An arginine, long and positively charged, stands on a strand of the target, a plasmid stabilization protein from Bacillales, among residues that offer a mix of aromatic, aliphatic and acidic side chains.

The target's sequence is: MSSGYKLTYHKEAVKYIAKQEKAVQERIVQGLSGLLNDPPTGDIKQMKGYNGLYRLRIGTIRVLFEISRDEKVVYIRVIDTRGGIYK

The binder, a 116-residue nanobody, starts as: EVQLVESGGGLVQAGGSLGLSCSASGLTFSSYYMGWYRQAPGKQREFVARITRSGGTSYADTVKGRFTISRDNAKNTVYLQMNSLKPEDTAVYYCSSEYLPEPDYWGQGTLVTVSS

Predicted structure:
């Protein structure tokens, strides 16, 4: 694990996690813990056109996050269910 | 209610410079990505510049090296400094804010006219 980095959450991401059943909460937490590895692990892609914004996929769940070297944080911006098929 | 209000537009000679600003209210500004788009008459709105929460910037190829986006979270304001202006930069410039990676809110626009 890279030293000094920690997960930080936007309040809406916290609310999203809190609404999920325990099994889903555990999957999300496990998937997010991989972001603190060196290198970060998981189904990760950089968002085109957004310097410093990344997407982690955990099954049908999409997590948008930033890595800030200045703040030494992985900032969890959005967690949602990908609405692609039906939205 | 979210409001984005652009200012600083006007008429400028080719080769000149112009600074735009956009004041935001009704949102947690420091959490939003901010951007500028522009629309010339008869054309679709196009991306110009974007700045993330942490200050990461992105630019359209047509403005790289000439335009600079910046933000002041204490003033809830995003700026676009435009240098070496060309007639093809003539457009209405729109401020945008994005919580998701697409614009959620738009300003009314400010007209920039670059005369040859």
């Amino acid at each position: 694990m890279s030293s000094g980095y920690k997960l930080t959450y936007h309040k809406e991401a916290v609310k999203y996690i809190a609404k999920q059943e325990k099994a889903v909460q555990e999957r999300i937490v496990q998937g997010l813990s991989g972001l603190l590895n060196d290198p970060p692990t998981g189904d990760i892609k950089q968002m085109k056109g957004y310097n410093g914004l990344y997407r982690l996929r955990i099954g049908t769940i999409r997590v948008l996050f930033e890595i800030s070297r200045d703040e030494k944080v992985v900032y969890i911006r959005v967690i949602d269910t990908r609405g692609g098929i039906y939205k | 209610e979210v409001q984005l209000v652009e200012s600083g537009g006007g008429l400028v000679q080719a080769g000149g410079s112009l600074g735009l600003s956009c004041s935001a209210s009704g949102l947690t500004f420091s959490s939003y990505y901010m951007g500028w788009y522009r629309q010339a008459p008869g054309k679709q709105r196009e991306f110009v510049a974007r700045i993330t929460r942490s200050g990461g910037t992105s630019y359209a190829d047509t403005v790289k090296g000439r335009f600079t986006i910046s933000r002041d979270n204490a003033k809830n304001t995003v700026y676009l400094q435009m240098n070496s202006l060309k007639p093809e930069d003539t457009a209405v410039y729109y401020c945008s804010s994005e919580y998701l990676p697409e614009p959620d809110y738009w300003g009314q626009g400010t007209l920039v006219t670059v005369s040859s």

All structures and binding outcomes here are predictions drawn from modelled interfaces, not measurements. Each candidate carries replacements in the parent, the best binder so far. The starting design has no reliable placement on the target.

The first candidate has tyrosine in place of Arg50, a CDR2 residue with no assignable contacts. This likely makes the nanobody a looser binder than the parent. Its placement stays uncertain, so contacts cannot explain the loss, and Arg50 remains.

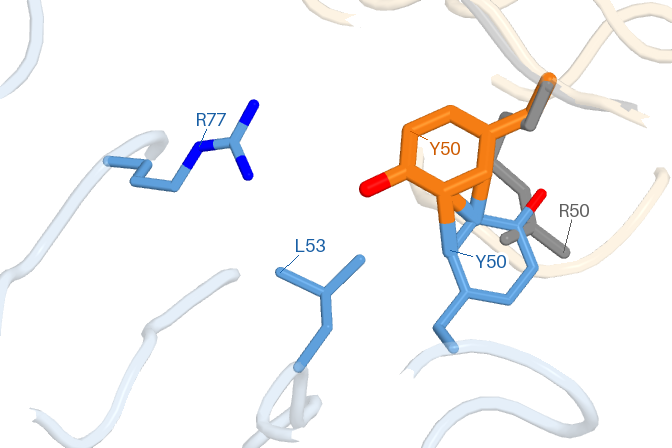
Tyrosine (orange) in place of Arg50 (gray) near target Tyr50, Leu53 and Arg77 (blue), with the parent laid onto the new pose. Each close-up shows one of several predicted models, with close polar atoms joined by dashes; the text follows the consensus of the predictions, so the two can differ.

With prolines in place of Ser31 in CDR1 and Tyr99 in CDR3, both without defined partners, the predicted grip loosens. Proline restricts the backbone and may distort either loop, but no trustworthy pose supports that inference. Neither is kept.

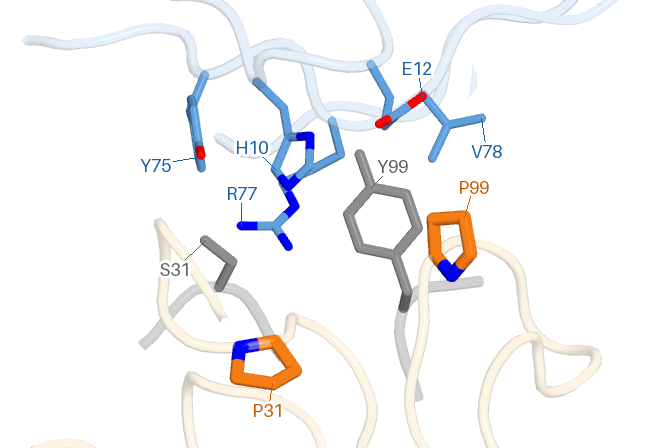
Prolines in place of Ser31 and Tyr99, with target His10, Glu12, Tyr75, Arg77 and Val78.

Valine in place of Thr52, a CDR2 residue also without defined partners: predicted binding improves over the parent. A credible pose emerges, with Val52 against target Tyr50. Exchanging a hydroxyl for a methyl preserves size and probably suits the aromatic ring better. This becomes the parent.

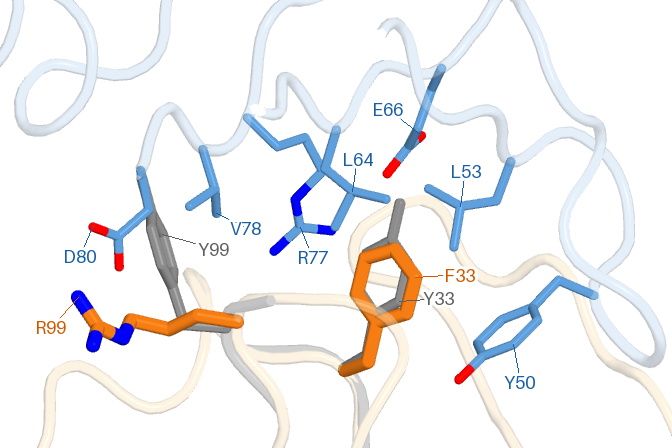
Consider next

I need to restate the order here: the valine candidate is preceded by one with phenylalanine in place of Tyr33 in CDR1 and arginine in place of Tyr99, neither with defined partners. Its predicted binding deteriorates versus the starting design, with no dependable pose to explain why, so only the valine goes forward.

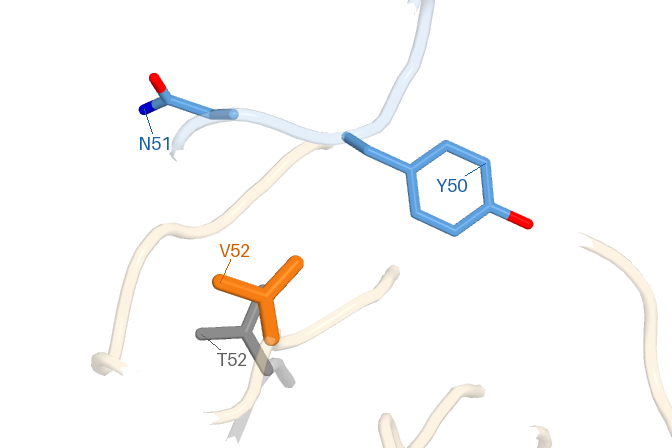
Valine in place of Thr52, with target Tyr50 and Asn51.

Consider glutamine in place of Tyr99. The tyrosine lies against target His10, Arg77 and Val78 and hydrogen-bonds to the first two. The replacement is predicted to hurt binding. Glutamine retains only a backbone hydrogen bond to Arg77, and CDR2 contacts rearrange. The ring's broad surface seems important, and Tyr99 stays.

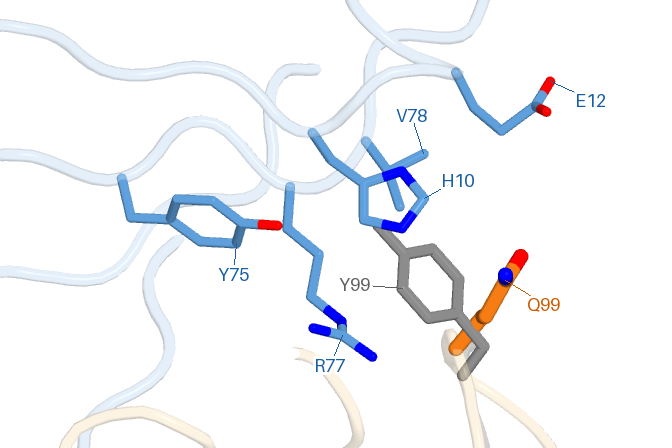
Glutamine in place of Tyr99, with target His10, Glu12, Tyr75, Arg77 and Val78.

The next candidate has asparagine in place of Ser58 in CDR2 and lysine in place of Glu102 in CDR3. The serine hydrogen-bonds to the backbone of target Gly49 and Asn51, while the glutamate only grazes target Tyr50. The pair likely makes a tighter binder. Asn58 rests on Gly49 and Asn51, keeping the bond to the latter, and the Lys102 backbone bonds to Tyr50. Neither replacement can be credited alone, and both go forward.

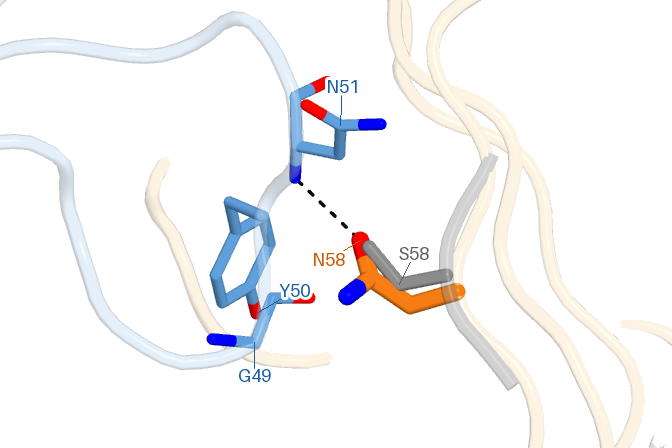
Asparagine in place of Ser58, with target Gly49, Tyr50 and Asn51.

Glutamine in place of Tyr99 recurs on this new parent, where the tyrosine still engages target His10, Arg77 and Val78. The modelled grip loosens. Glutamine touches His10 and keeps its backbone bond to Arg77, but loses the side-chain hydrogen bonds and the other packing. It apparently cannot span the same patch, so it is dropped.

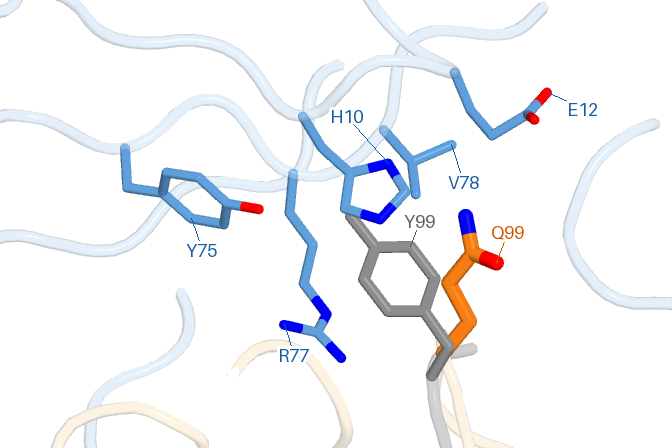
Glutamine in place of Tyr99, beside target His10, Arg77 and Val78.

Methionine in place of Tyr33, which contacts target Tyr50, Leu53, Glu66 and Arg77 and hydrogen-bonds to Glu66: computed binding improves. Met33 gives up Glu66 but keeps the other three. Binder Ser31 gains a hydrogen bond to target Tyr75, Val52 now meets Glu66, and binder Arg53 trades its salt bridge with Glu66 for a backbone bond. A flexible, nonpolar side chain may let the neighbouring loops settle. Met33 is kept.

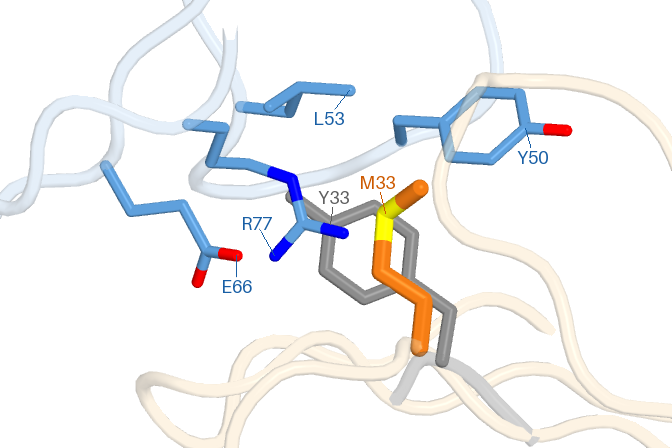
Methionine in place of Tyr33, with target Tyr50, Leu53, Glu66 and Arg77.

Take threonine in place of Ser31 together with proline in place of Tyr32, both in CDR1. The serine bonds to target Tyr75 and, through its backbone, to Arg77, which the tyrosine only brushes. The pair is expected to hurt binding. The Tyr75 bond disappears, as does the packing of binder Tyr99 on Arg77. Either added branching or a stiffer backbone could be responsible, and the parent stands.

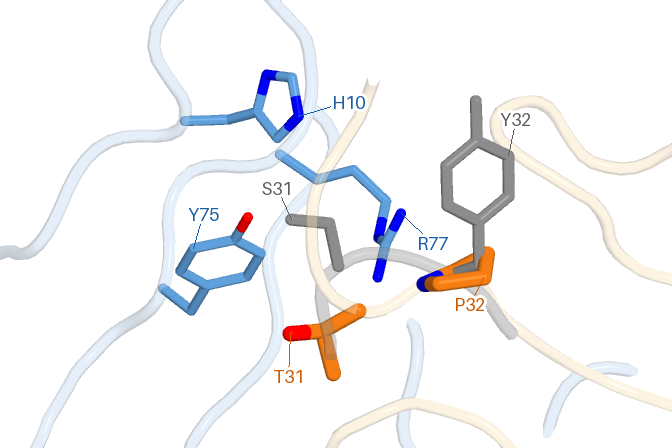
Threonine and proline in place of Ser31 and Tyr32, with target His10, Tyr75 and Arg77.

Another candidate has phenylalanine in place of Arg53 in CDR2. The arginine forms a salt bridge with target Glu71, leans on Tyr75 and makes a backbone bond to Glu66. The replacement likely makes a far looser binder. The pose shifts, the ring lands on target Leu53, Glu66, Arg77 and Val78, and binder Ser31 and Met33 lose Arg77. New CDR1 bonds to target His10 and Glu12 do not compensate. The arginine probably helps orient the binder, and it stays.

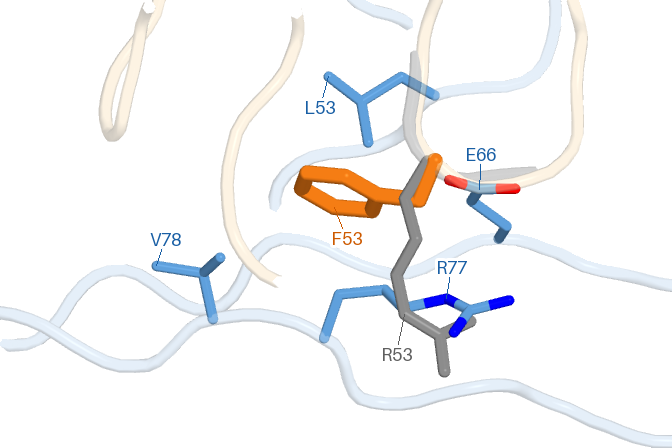
Phenylalanine in place of Arg53 near target Leu53, Glu66, Arg77 and Val78, with the parent laid onto the new pose.

With arginine in place of Leu100, a CDR3 residue touching only target Val78, the predicted grip tightens. Arg100 keeps that contact and extends along target Ile85, Tyr86 and Lys87, bonding to the backbone of Gly84 and Lys87 and pairing with Glu12. Binder Pro101 also gains Tyr86. Length and a charged, hydrogen-donating tip seem to bring the target's C-terminal end within reach. This becomes the parent.

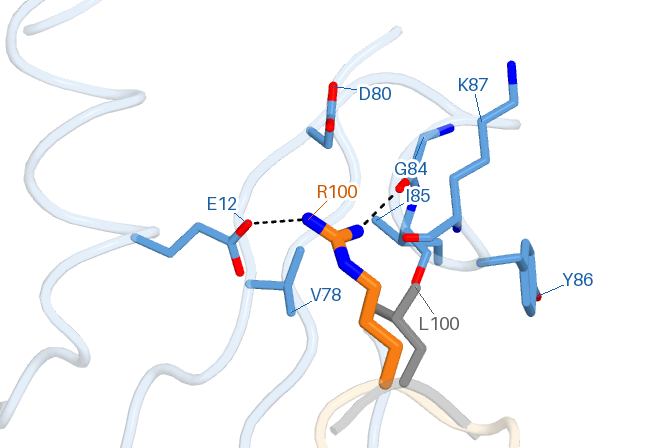
Arginine in place of Leu100, with target Glu12, Val78, Asp80 and Gly84 through Lys87.

Leucines in place of Gly56, which skims target Asn51 from CDR2, and Arg100, which holds target Glu12 and the C-terminal end: predicted binding deteriorates sharply. Leu56 rests on Asn51, Leu100 reaches only target Tyr86, and some CDR1 and CDR2 contacts vanish. Losing the arginine's network plausibly costs something, though the glycine's flexibility may matter too. Neither leucine is kept.

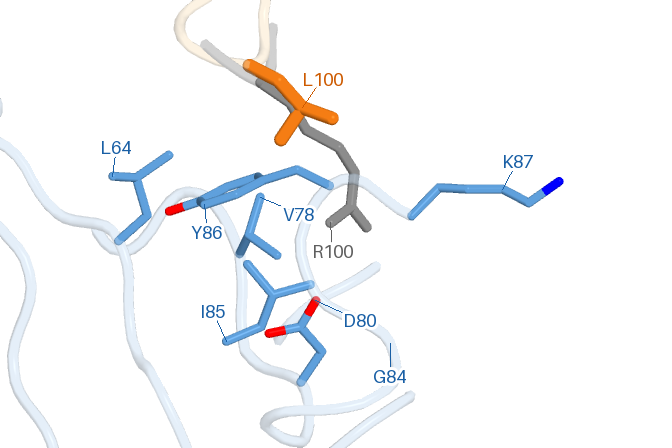
Leucine in place of Arg100, with target Leu64, Val78, Asp80 and Gly84 through Lys87.

Now consider valine in place of Ser54 and tyrosine in place of Thr57, both in CDR2. The serine bonds to target Glu66 through side chain and backbone, and the threonine's backbone bonds to target Asn51. The pair is predicted to hurt binding badly. Both backbone bonds survive, but valine has no hydroxyl for Glu66, and binder Arg100 loses target Glu12. A carboxylate deprived of its partner may contribute, although the tyrosine's effect is not separated. The parent is unchanged.

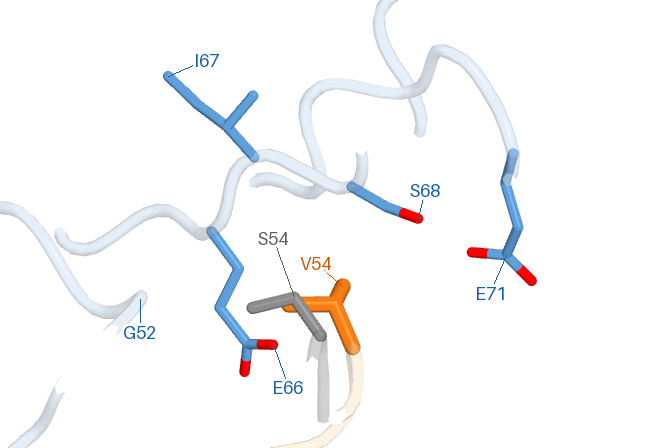
Valine in place of Ser54, with target Gly52, Glu66, Ile67, Ser68 and Glu71.

Next come serine in place of Asn58, which sits on target Gly49 and Asn51, and arginine in place of Lys102, which now lies against target Tyr86 and Lys87. Together they likely make a tighter binder. Each new side chain hydrogen-bonds to the backbone of both its partners, and binder Pro101 gains target Met47. These gains may outweigh the lost links from binder Ser31 to target Tyr75 and from Arg100 to Glu12. Both replacements go forward, their separate shares unknown.

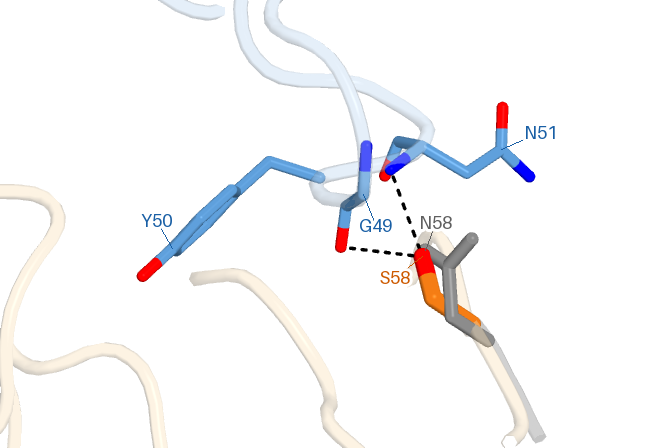
Serine in place of Asn58, with target Gly49, Tyr50 and Asn51.

A further candidate has leucine in place of Arg100 and glutamate in place of Arg102. Both arginines engage the target's C-terminal end, and Arg100 now pairs with target Asp80. The computed grip loosens. Leucine touches only target Val78, and glutamate scarcely reaches target Tyr50 and Lys87. Neither side chain can donate hydrogen bonds, a probable reason for the loss. The arginines stay.

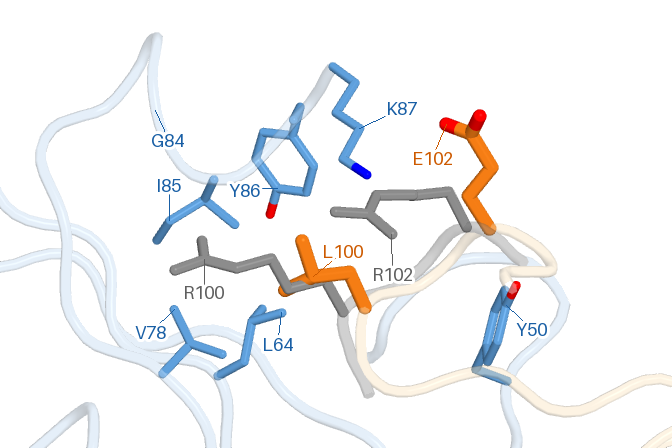
Leucine and glutamate in place of Arg100 and Arg102, with target Tyr50, Leu64, Val78 and Gly84 through Lys87.

Isoleucine in place of Glu98, a CDR3 residue that lies against target Tyr50 and hydrogen-bonds to it: predicted binding deteriorates. Isoleucine makes only glancing contact with target Tyr50 and Arg77, suggesting that this position needs a polar partner for the tyrosine. Glu98 stays.

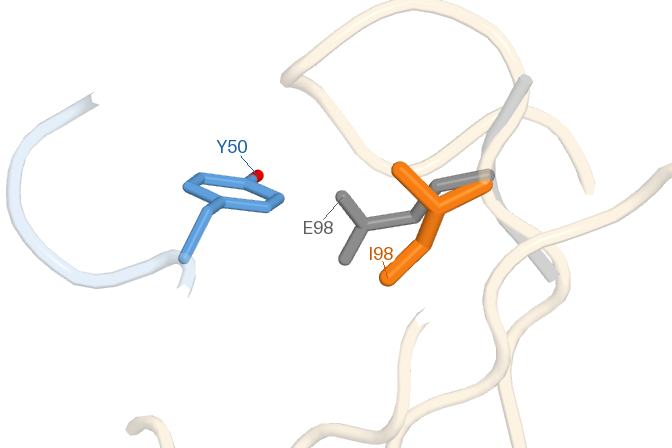
Isoleucine in place of Glu98, with target Tyr50.

The best design overall has methionine in place of Tyr33, valine in place of Thr52, and arginines in place of Leu100 and Glu102. It is predicted to bind far better than the start, with a confidently modelled interface.

Its sequence is: EVQLVESGGGLVQAGGSLGLSCSASGLTFSSYMMGWYRQAPGKQREFVARIVRSGGTSYADTVKGRFTISRDNAKNTVYLQMNSLKPEDTAVYYCSSEYRPRPDYWGQGTLVTVSS

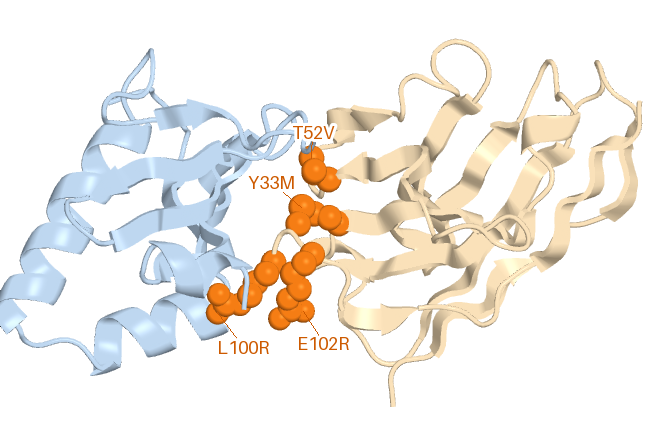
The final complex, with the target pale blue, the binder pale orange and the side chains that differ from the start as orange spheres.

The predictions favor a binder that surrounds target Arg77 and Tyr50. That means tyrosine at binder position 99, a flexible nonpolar side chain at 33, a small nonpolar one at 52 and a hydrogen-bond acceptor at 98. Around this core they favor arginine at 53 for target Glu71 and arginine at 100 for the target's C-terminal end. Paired replacements give weaker support to arginine at 102 and to serine at 54, facing target Glu66. The predictions argue against glutamine at 99, against hydrophobic side chains at 53, 98 or 100 and, more tentatively, against proline at 31 or 32.